# Reading an antibody interface on a carboxypeptidase regulatory-like domain

The surface this antibody covers is a patch of strands and adjoining loops, where exposed tyrosines, a methionine and a histidine lie among small polar and acidic residues. It belongs to a carboxypeptidase regulatory-like domain-containing protein from Hymenobacter. All structures and binding changes here are computed by a model that assesses predicted interfaces; none is measured.

Target sequence: MREQEVVHFRTVPGKAPVLFGQVQAVDDAGRYPMATSSVSVDGKVYYTNALGAYRVPVAVGKHQLVVEHTGVRSSRASVKVEPGDSVQVNFYLRYAD

Starting antibody Fv: VH: QVQLVESGGGVVQPGRSLRLSCAASGFTVSDYFMHWVRQAPGKGLEWVALILPEGYQKYYADSVKGRFTISRDNSKNTVYLQVNTLRAEDTALYYCARNKGTLGGTISFIFAYWGQGTLVTVSS VL: QSVLTQPPSVSAAPGQMVTISCSGSSSRIGRSYFSWYQHLPGTAPKLLIYDNNKRPSGIPDRFSGSKSGTSVTLGITGLQTGDEADYYCGTELFFKAKVVFGGGTKLTVL

Here is the predicted structure of the unmutated complex.
Amino acid sequence: MREQEVVHFRTVPGKAPVLFGQVQAVDDAGRYPMATSSVSVDGKVYYTNALGAYRVPVAVGKHQLVVEHTGVRSSRASVKVEPGDSVQVNFYLRYAD
Amino acid sequence: QVQLVESGGGVVQPGRSLRLSCAASGFTVSDYFMHWVRQAPGKGLEWVALILPEGYQKYYADSVKGRFTISRDNSKNTVYLQVNTLRAEDTALYYCARNKGTLGGTISFIFAYWGQGTLVTVSS
Amino acid sequence: QSVLTQPPSVSAAPGQMVTISCSGSSSRIGRSYFSWYQHLPGTAPKLLIYDNNKRPSGIPDRFSGSKSGTSVTLGITGLQTGDEADYYCGTELFFKAKVVFGGGTKLTVL
Repeated sequence: MREQEVVHFRTVPGKAPVLFGQVQAVDDAGRYPMATSSVSVDGKVYYTNALGAYRVPVAVGKHQLVVEHTGVRSSRASVKVEPGDSVQVNFYLRYAD
Repeated sequence: QVQLVESGGGVVQPGRSLRLSCAASGFTVSDYFMHWVRQAPGKGLEWVALILPEGYQKYYADSVKGRFTISRDNSKNTVYLQVNTLRAEDTALYYCARNKGTLGGTISFIFAYWGQGTLVTVSS
Repeated sequence: QSVLTQPPSVSAAPGQMVTISCSGSSSRIGRSYFSWYQHLPGTAPKLLIYDNNKRPSGIPDRFSGSKSGTSVTLGITGLQTGDEADYYCGTELFFKAKVVFGGGTKLTVL
């Protein structure tokens, strides 16, 4: 199973690009949304909602994402956002033990 | 110095409402996860509600969901718990608690600072 | 009943040691980090241990925490009469941003 899933979308012209997606814990029984996971974008921290979702407006360019939650292994992604793009980045986290 | 002072408790009849307040000093409430925790007479601690910092989200124990609402007023540096449709089992000492640490990392739900509590008694 | 099980009481003489256990009801309950709280009668609860085994500033090293699987243990050595209190473990409930406490353990120092 991949730790991440990246999809590029075109945004409405003139709107700030966004990074968005979901954070889920994964085990043999399924996938589970993770509320209040830490999603760091270039060092600034945002928290997922009850559905495991996050949405962060960003500038055009390269961005570093780090996702953390107690009890799971952290996950990192590097993503380039082009003019007119939005990027969905989904994270699938395994238990730390 | 971090301080949390709860108020607004009292004796009320079942089905009535109260608004509990948690006045904070020594920090800005909108920078921290803030919690309410209660203890019924002769019982242990029960977590009640959570409000996140800016862009805030709210979470509730199943026992109070739909009846209680956590909120904050940043201009007064105060967190509230609106306790509606009160039942006898809601009788408890209600504490306000601040999560440990500032934002910017992995969240462990850690109640580092507590107030002294405000008592809610629900009796007919 | 709490999904975190603690013994209802423990006791020991001054100068001795005790341990207090806290066990999750399933393998998923104990996946997050645990905290321990001391609750002296008439006062606010006090954080003793966070992240399973870390002490906040001002907590003496005779208080210790450990984790094995989904169970955690609070250790108290060199017992003092002032340690007589209720002790609670707490953790996040399966990544849902909900917190659960154990039922509490009353420590008596005889």

Numbering is sequential along each chain. Binder residues are marked heavy or light, and all others belong to the target. Each variant is made from, and compared with, the incumbent, the best design so far.

## The CDR3 loops and their neighbours

Heavy Leu103 grazes target Tyr47, and heavy Thr106 rests on His69. Light Phe95 nestles among Ala25, Met34, His69, Val72 and Tyr95, with a backbone hydrogen bond to Ala35. Is the interaction likely to be reinforced by heavy L103W + heavy T106N + light F95I?

Prediction: No, likely undermined, and severely. The variant cannot be placed reliably on the target. Losing the well-surrounded phenylalanine is a plausible cause, though not an isolated one.

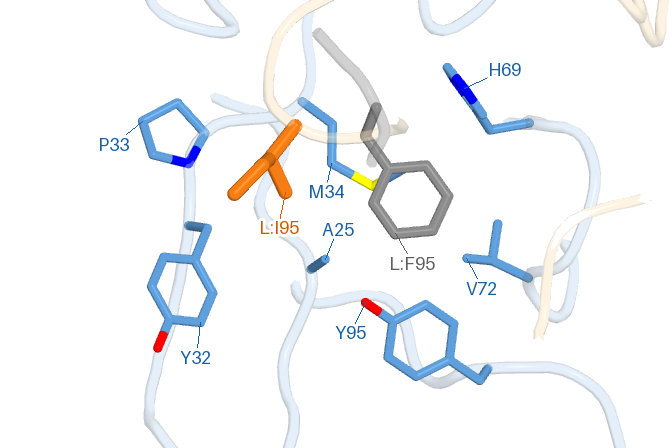
Light F95I near target Met34, His69 and Tyr95, with the old side chain gray, the new one orange and target residues blue. The close-ups each come from a single predicted structure, whose polar contacts are dashed; the text follows the consensus of the predictions, so the two can differ.

Heavy Leu52 in CDR-H2 lies against target Thr36, while heavy Thr106 and heavy Ile107 in CDR-H3 meet His69 and Tyr47. Is the computed effect of heavy L52F + T106H + I107R on affinity positive, negative, or null?

Prediction: Strongly negative. The phenylalanine adds contact with Tyr47 and the histidine with Thr70, but the arginine only brushes Thr70, and heavy Gly104 loses its hydrogen bond to Tyr47. Together, the larger side chains may shift CDR-H3 out of position.

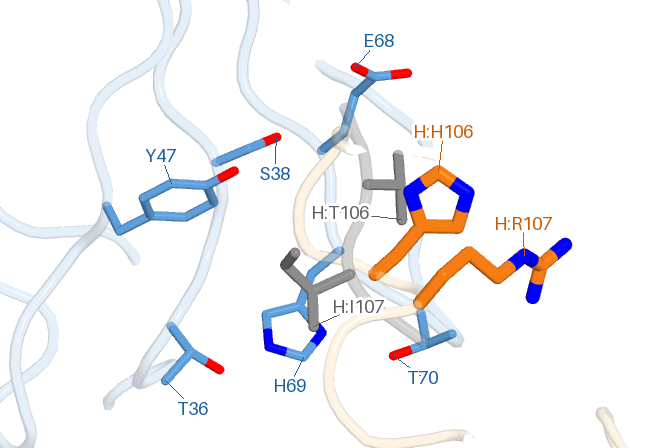
Heavy T106H + I107R beside target Tyr47, His69 and Thr70.

In CDR-L1, light Ser32 skims target Thr70 and light Tyr33 presses against it; light Ala97 in CDR-L3 touches Thr36. In which direction does light S32T + Y33S + A97N push modelled binding?

Prediction: Steeply downward. No dependable structure emerges, so the lost aromatic ring and crowding near Thr36 remain guesses.

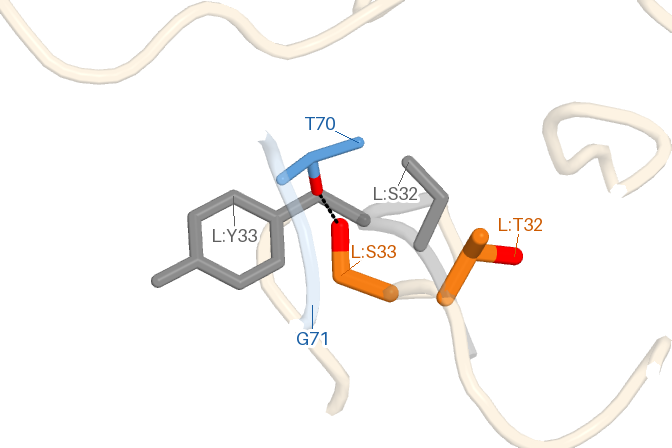
Light S32T + Y33S next to target Thr70 and Gly71.

Heavy Leu103 and heavy Phe109 make marginal contact with target Tyr47 and Thr36, while light Phe95 fills the patch around Met34. Is heavy L103P + heavy F109Y + light F95I expected to make this a better binder?

Prediction: No, a much worse one. The proline makes no lasting contact, the tyrosine meets Thr70, and the isoleucine sits against Tyr32. Light Phe94 takes over part of the vacated patch, apparently without compensating.

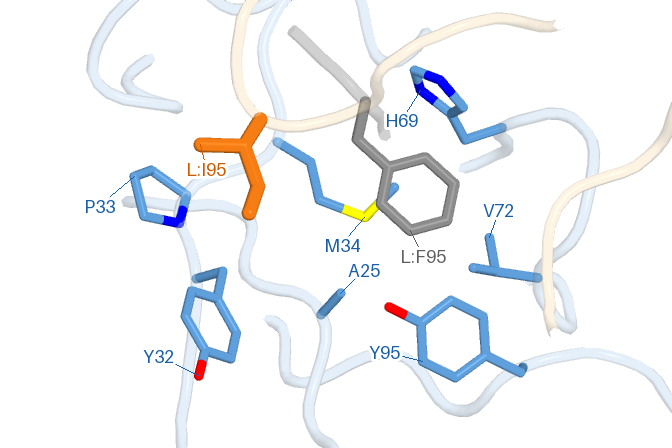
Light F95I among target Tyr32, Met34, His69 and Tyr95.

Light Arg28 lies along target Tyr32 and hydrogen-bonds to it, near the patch holding light Phe95. Would light R28K + F95T strengthen the predicted grip?

Prediction: No, it weakens the grip greatly. The lysine touches Tyr32 without the hydrogen bond. The threonine retains the backbone bond to Ala35 but packs only against Met34, suggesting that a small polar side chain cannot cover this largely hydrophobic patch.

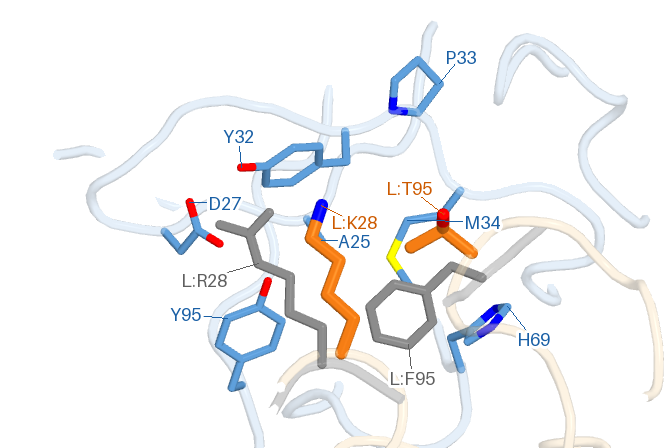
Light R28K + F95T with target Asp27, Tyr32 and Met34.

## CDR-H2 and the light-chain rim

Heavy Leu52 leans on target Thr36. Is the interaction likely to be reinforced by heavy L52V?

Prediction: No, likely undermined. Valine contacts Tyr47 instead, heavy Phe109 settles against Thr36, and light Phe95 loses Val72. The shorter side chain may change how the whole antibody sits.

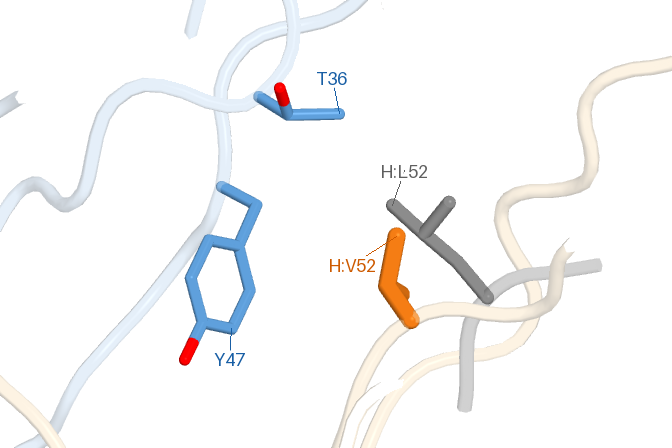
Heavy L52V beside target Thr36 and Tyr47.

Light Arg28 engages target Tyr32, whereas light Pro56 in CDR-L2 has no consistent target contact. Is the modelled effect of light R28N + P56A on affinity positive, negative, or null?

Prediction: Negative, by a wide margin. The complex is too uncertain to read. Asparagine may be too short to lie along Tyr32, though replacing the proline could matter indirectly.

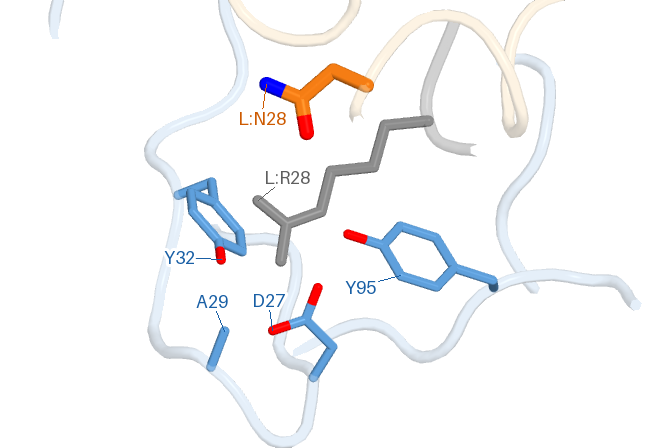
Light R28N near target Asp27 and Tyr32.

Light R28K alone replaces the same Tyr32 partner with another long, positive side chain. In which direction does it push computed binding?

Prediction: Nowhere; it stays about the same. Lysine preserves the packing and hydrogen bond with Tyr32 and adds a salt bridge to Asp27. It is not kept, but its tolerance points to light F95T as the likelier problem in the earlier pair.

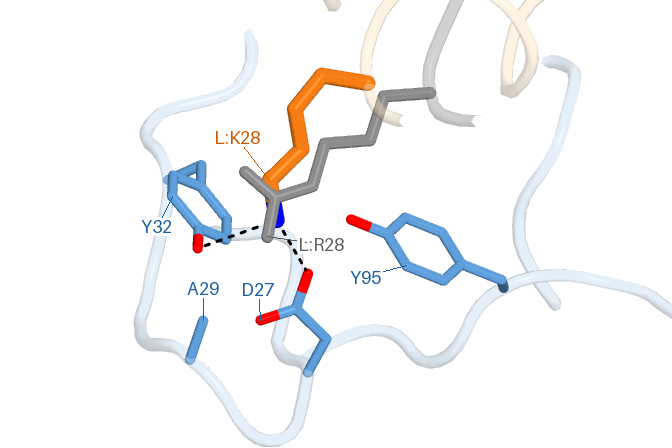
Light R28K with target Asp27, Tyr32 and Tyr95.

Heavy Leu52 touches target Thr36, light Arg31 rests on Tyr95, and light Phe94 meets Tyr32. Is heavy L52M + light R31N + light F94R expected to make a better binder?

Prediction: No, a far worse one. Methionine spans Thr36 and Tyr47, and asparagine still meets Tyr95, but arginine scarcely reaches Tyr32. Lost aromatic packing is one possible cause among these simultaneous changes.

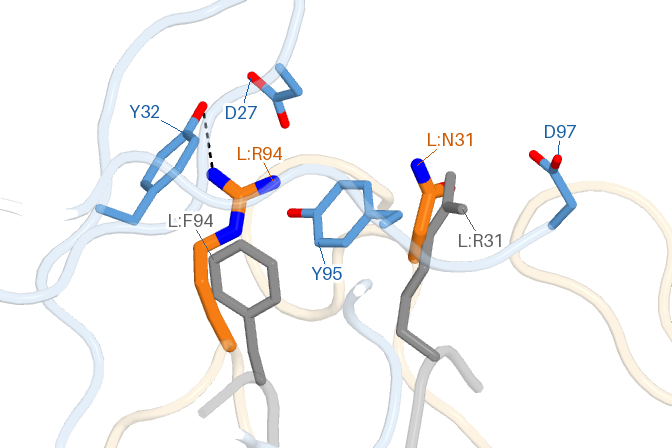
Light R31N + F94R alongside target Tyr32 and Tyr95.

## CDR-H3 and CDR-L1 against the target's tyrosines

The backbone of heavy Gly104 hydrogen-bonds to target Tyr47, while light Arg31 and light Phe95 both contact Tyr95. Would heavy G104N + light R31E + light F95L strengthen the modelled grip?

Prediction: No, it weakens the grip sharply. Without a trustworthy structure the cause is unresolved, although the result matches the other variants lacking light Phe95.

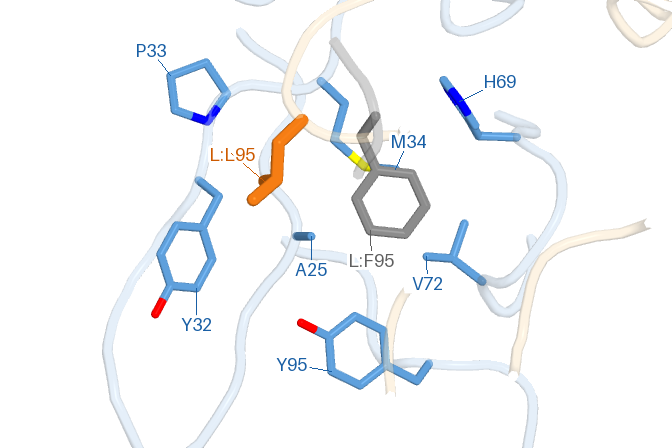
Light F95L, overlaid on the earlier design's pose, near target Met34, His69 and Tyr95.

Heavy Leu103 grazes target Tyr47, heavy Gly104 bonds to it, and heavy Ala112 makes no stable target contact. Is the interaction likely to be reinforced by heavy L103P + G104S + A112D?

Prediction: Yes, likely reinforced, and this variant becomes the incumbent. Proline packs against Tyr47, serine only skims Val45 and Tyr47, and aspartate has no steady partner on the target. Adding proline and removing glycine may stiffen the loop usefully. However, the same proline appears in an earlier losing variant, and no single mutation can take the credit.

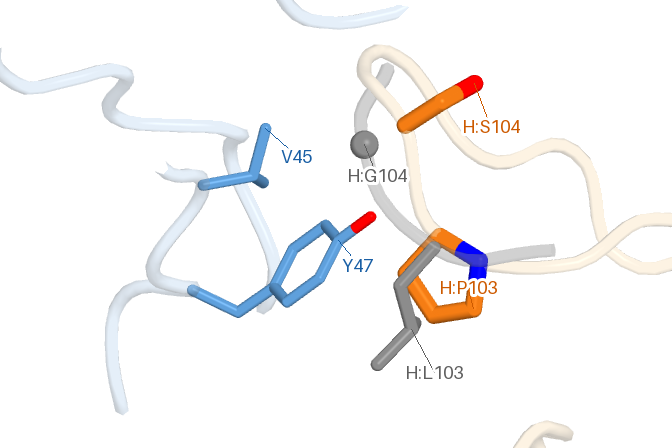
Heavy L103P + G104S next to target Val45 and Tyr47.

Light Arg31 lies against target Tyr95. Is the computed effect of light R31H on affinity positive, negative, or null?

Prediction: Positive, and the mutation joins the incumbent. Histidine keeps the Tyr95 contact, where a compact ring may fit better than a flexible chain. Across the interface, heavy Gly105, heavy Thr106 and heavy Ile107 gain hydrogen bonds to Ser38, Glu68 and Thr70 as some other contacts lapse, so the benefit could be indirect.

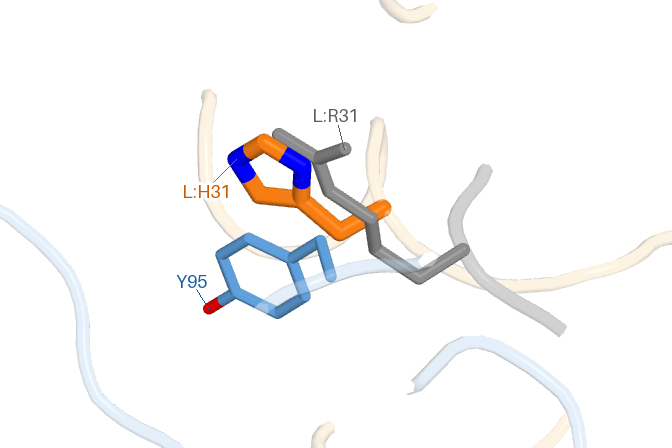
Light R31H beside target Tyr95.

## The heavy-chain loops and the target backbone

Heavy Gln57 hydrogen-bonds to the backbone of target Tyr47 and Thr48 and touches Asn49. In which direction does heavy Q57E push predicted binding?

Prediction: Nowhere much, and the incumbent stays. Glutamate keeps Asn49 and bonds to the Ala50 backbone, while heavy Tyr56 picks up Tyr47. Gains and losses appear to cancel.

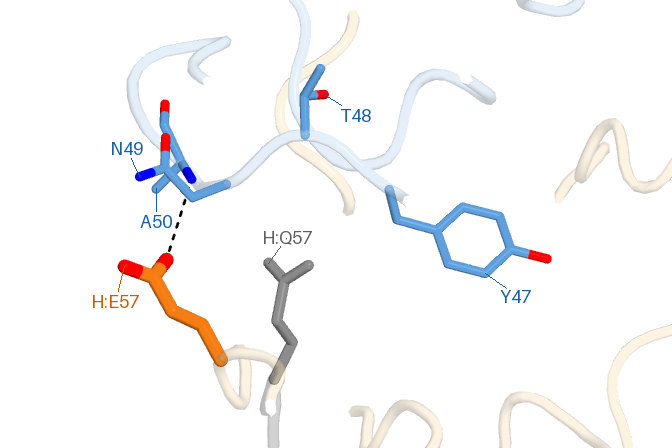
Heavy Q57E along target Tyr47, Thr48, Asn49 and Ala50.

Heavy Tyr59 covers target Ala35, Thr36 and Ala50, bonding to the Ala50 backbone. Heavy Ile107 contacts Tyr47 and Thr70, while light Asp51 has no regular target contact. Is heavy Y59K + heavy I107V + light D51E expected to make a better binder?

Prediction: No, a worse one. Lysine and valine make only glancing contacts, and glutamate gains none. New CDR-H3 hydrogen bonds seem unable to offset the lost packing.

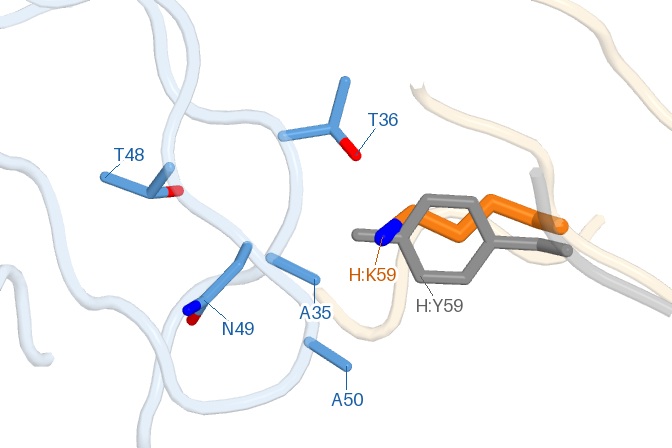
Heavy Y59K near target Ala35, Thr36 and Ala50.

Heavy Thr106 hydrogen-bonds to target Glu68; heavy Ile107 rests on Tyr47 and bonds through its backbone to Thr70. Would heavy T106R + I107P strengthen the computed grip?

Prediction: Yes, it strengthens binding, and both mutations are kept. Arginine stretches along Thr36, Ser37 and His69, hydrogen-bonds to Thr36 and His69, and pairs backbone to backbone with Thr70. Proline hardly meets Thr70 but may hold the loop in a suitable shape. Neither mutation is tested alone.

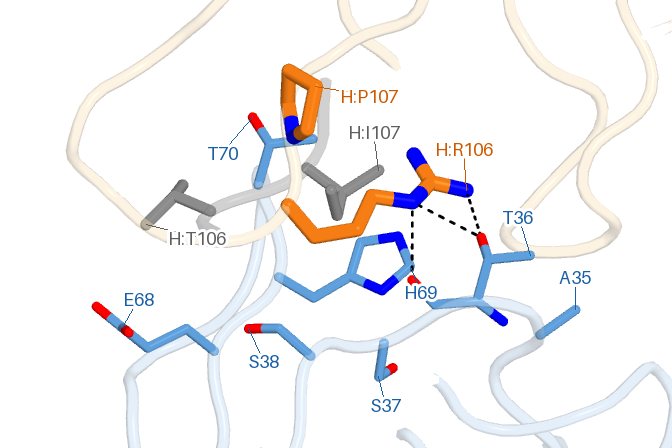
Heavy T106R + I107P with target Thr36, Ser37, His69 and Thr70.

## The whole interface

The best design carries heavy L103P + G104S + T106R + I107P + A112D and light R31H. It is predicted to bind far better than the start, with a confidently modelled interface.

Final sequence: VH: QVQLVESGGGVVQPGRSLRLSCAASGFTVSDYFMHWVRQAPGKGLEWVALILPEGYQKYYADSVKGRFTISRDNSKNTVYLQVNTLRAEDTALYYCARNKGTPSGRPSFIFDYWGQGTLVTVSS VL: QSVLTQPPSVSAAPGQMVTISCSGSSSRIGHSYFSWYQHLPGTAPKLLIYDNNKRPSGIPDRFSGSKSGTSVTLGITGLQTGDEADYYCGTELFFKAKVVFGGGTKLTVL

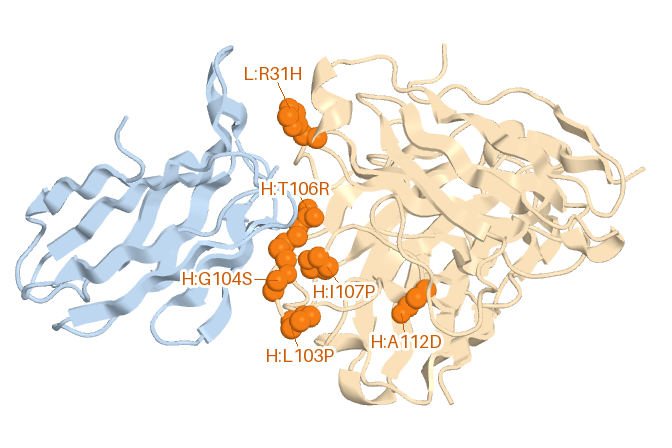
The final complex, with the target pale blue, the binder pale orange and side chains that differ from the start as orange spheres.

On the light chain, the predictions favor phenylalanine at position 95, covering target Ala25, Met34, His69 and Tyr95. Every variant replacing it fares much worse, though each carries other mutations too. They also favor a long, positive side chain at light 28 beside target Asp27 and Tyr32, histidine at light 31 against Tyr95 and, less certainly, aromatic rings at light 33 and 94.

On the heavy chain, they favor leucine at 52 and tyrosine at 59 around target Thr36, with glutamine or glutamate at 57 bonding to the target backbone. CDR-H3 does best with proline and serine at heavy 103 and 104, and with heavy Arg106, followed by proline, reaching Thr36 and His69. The models argue against shortening heavy Leu52, trading interface aromatics for smaller or charged side chains, and assuming that an extra salt bridge or hydrogen bond must improve binding.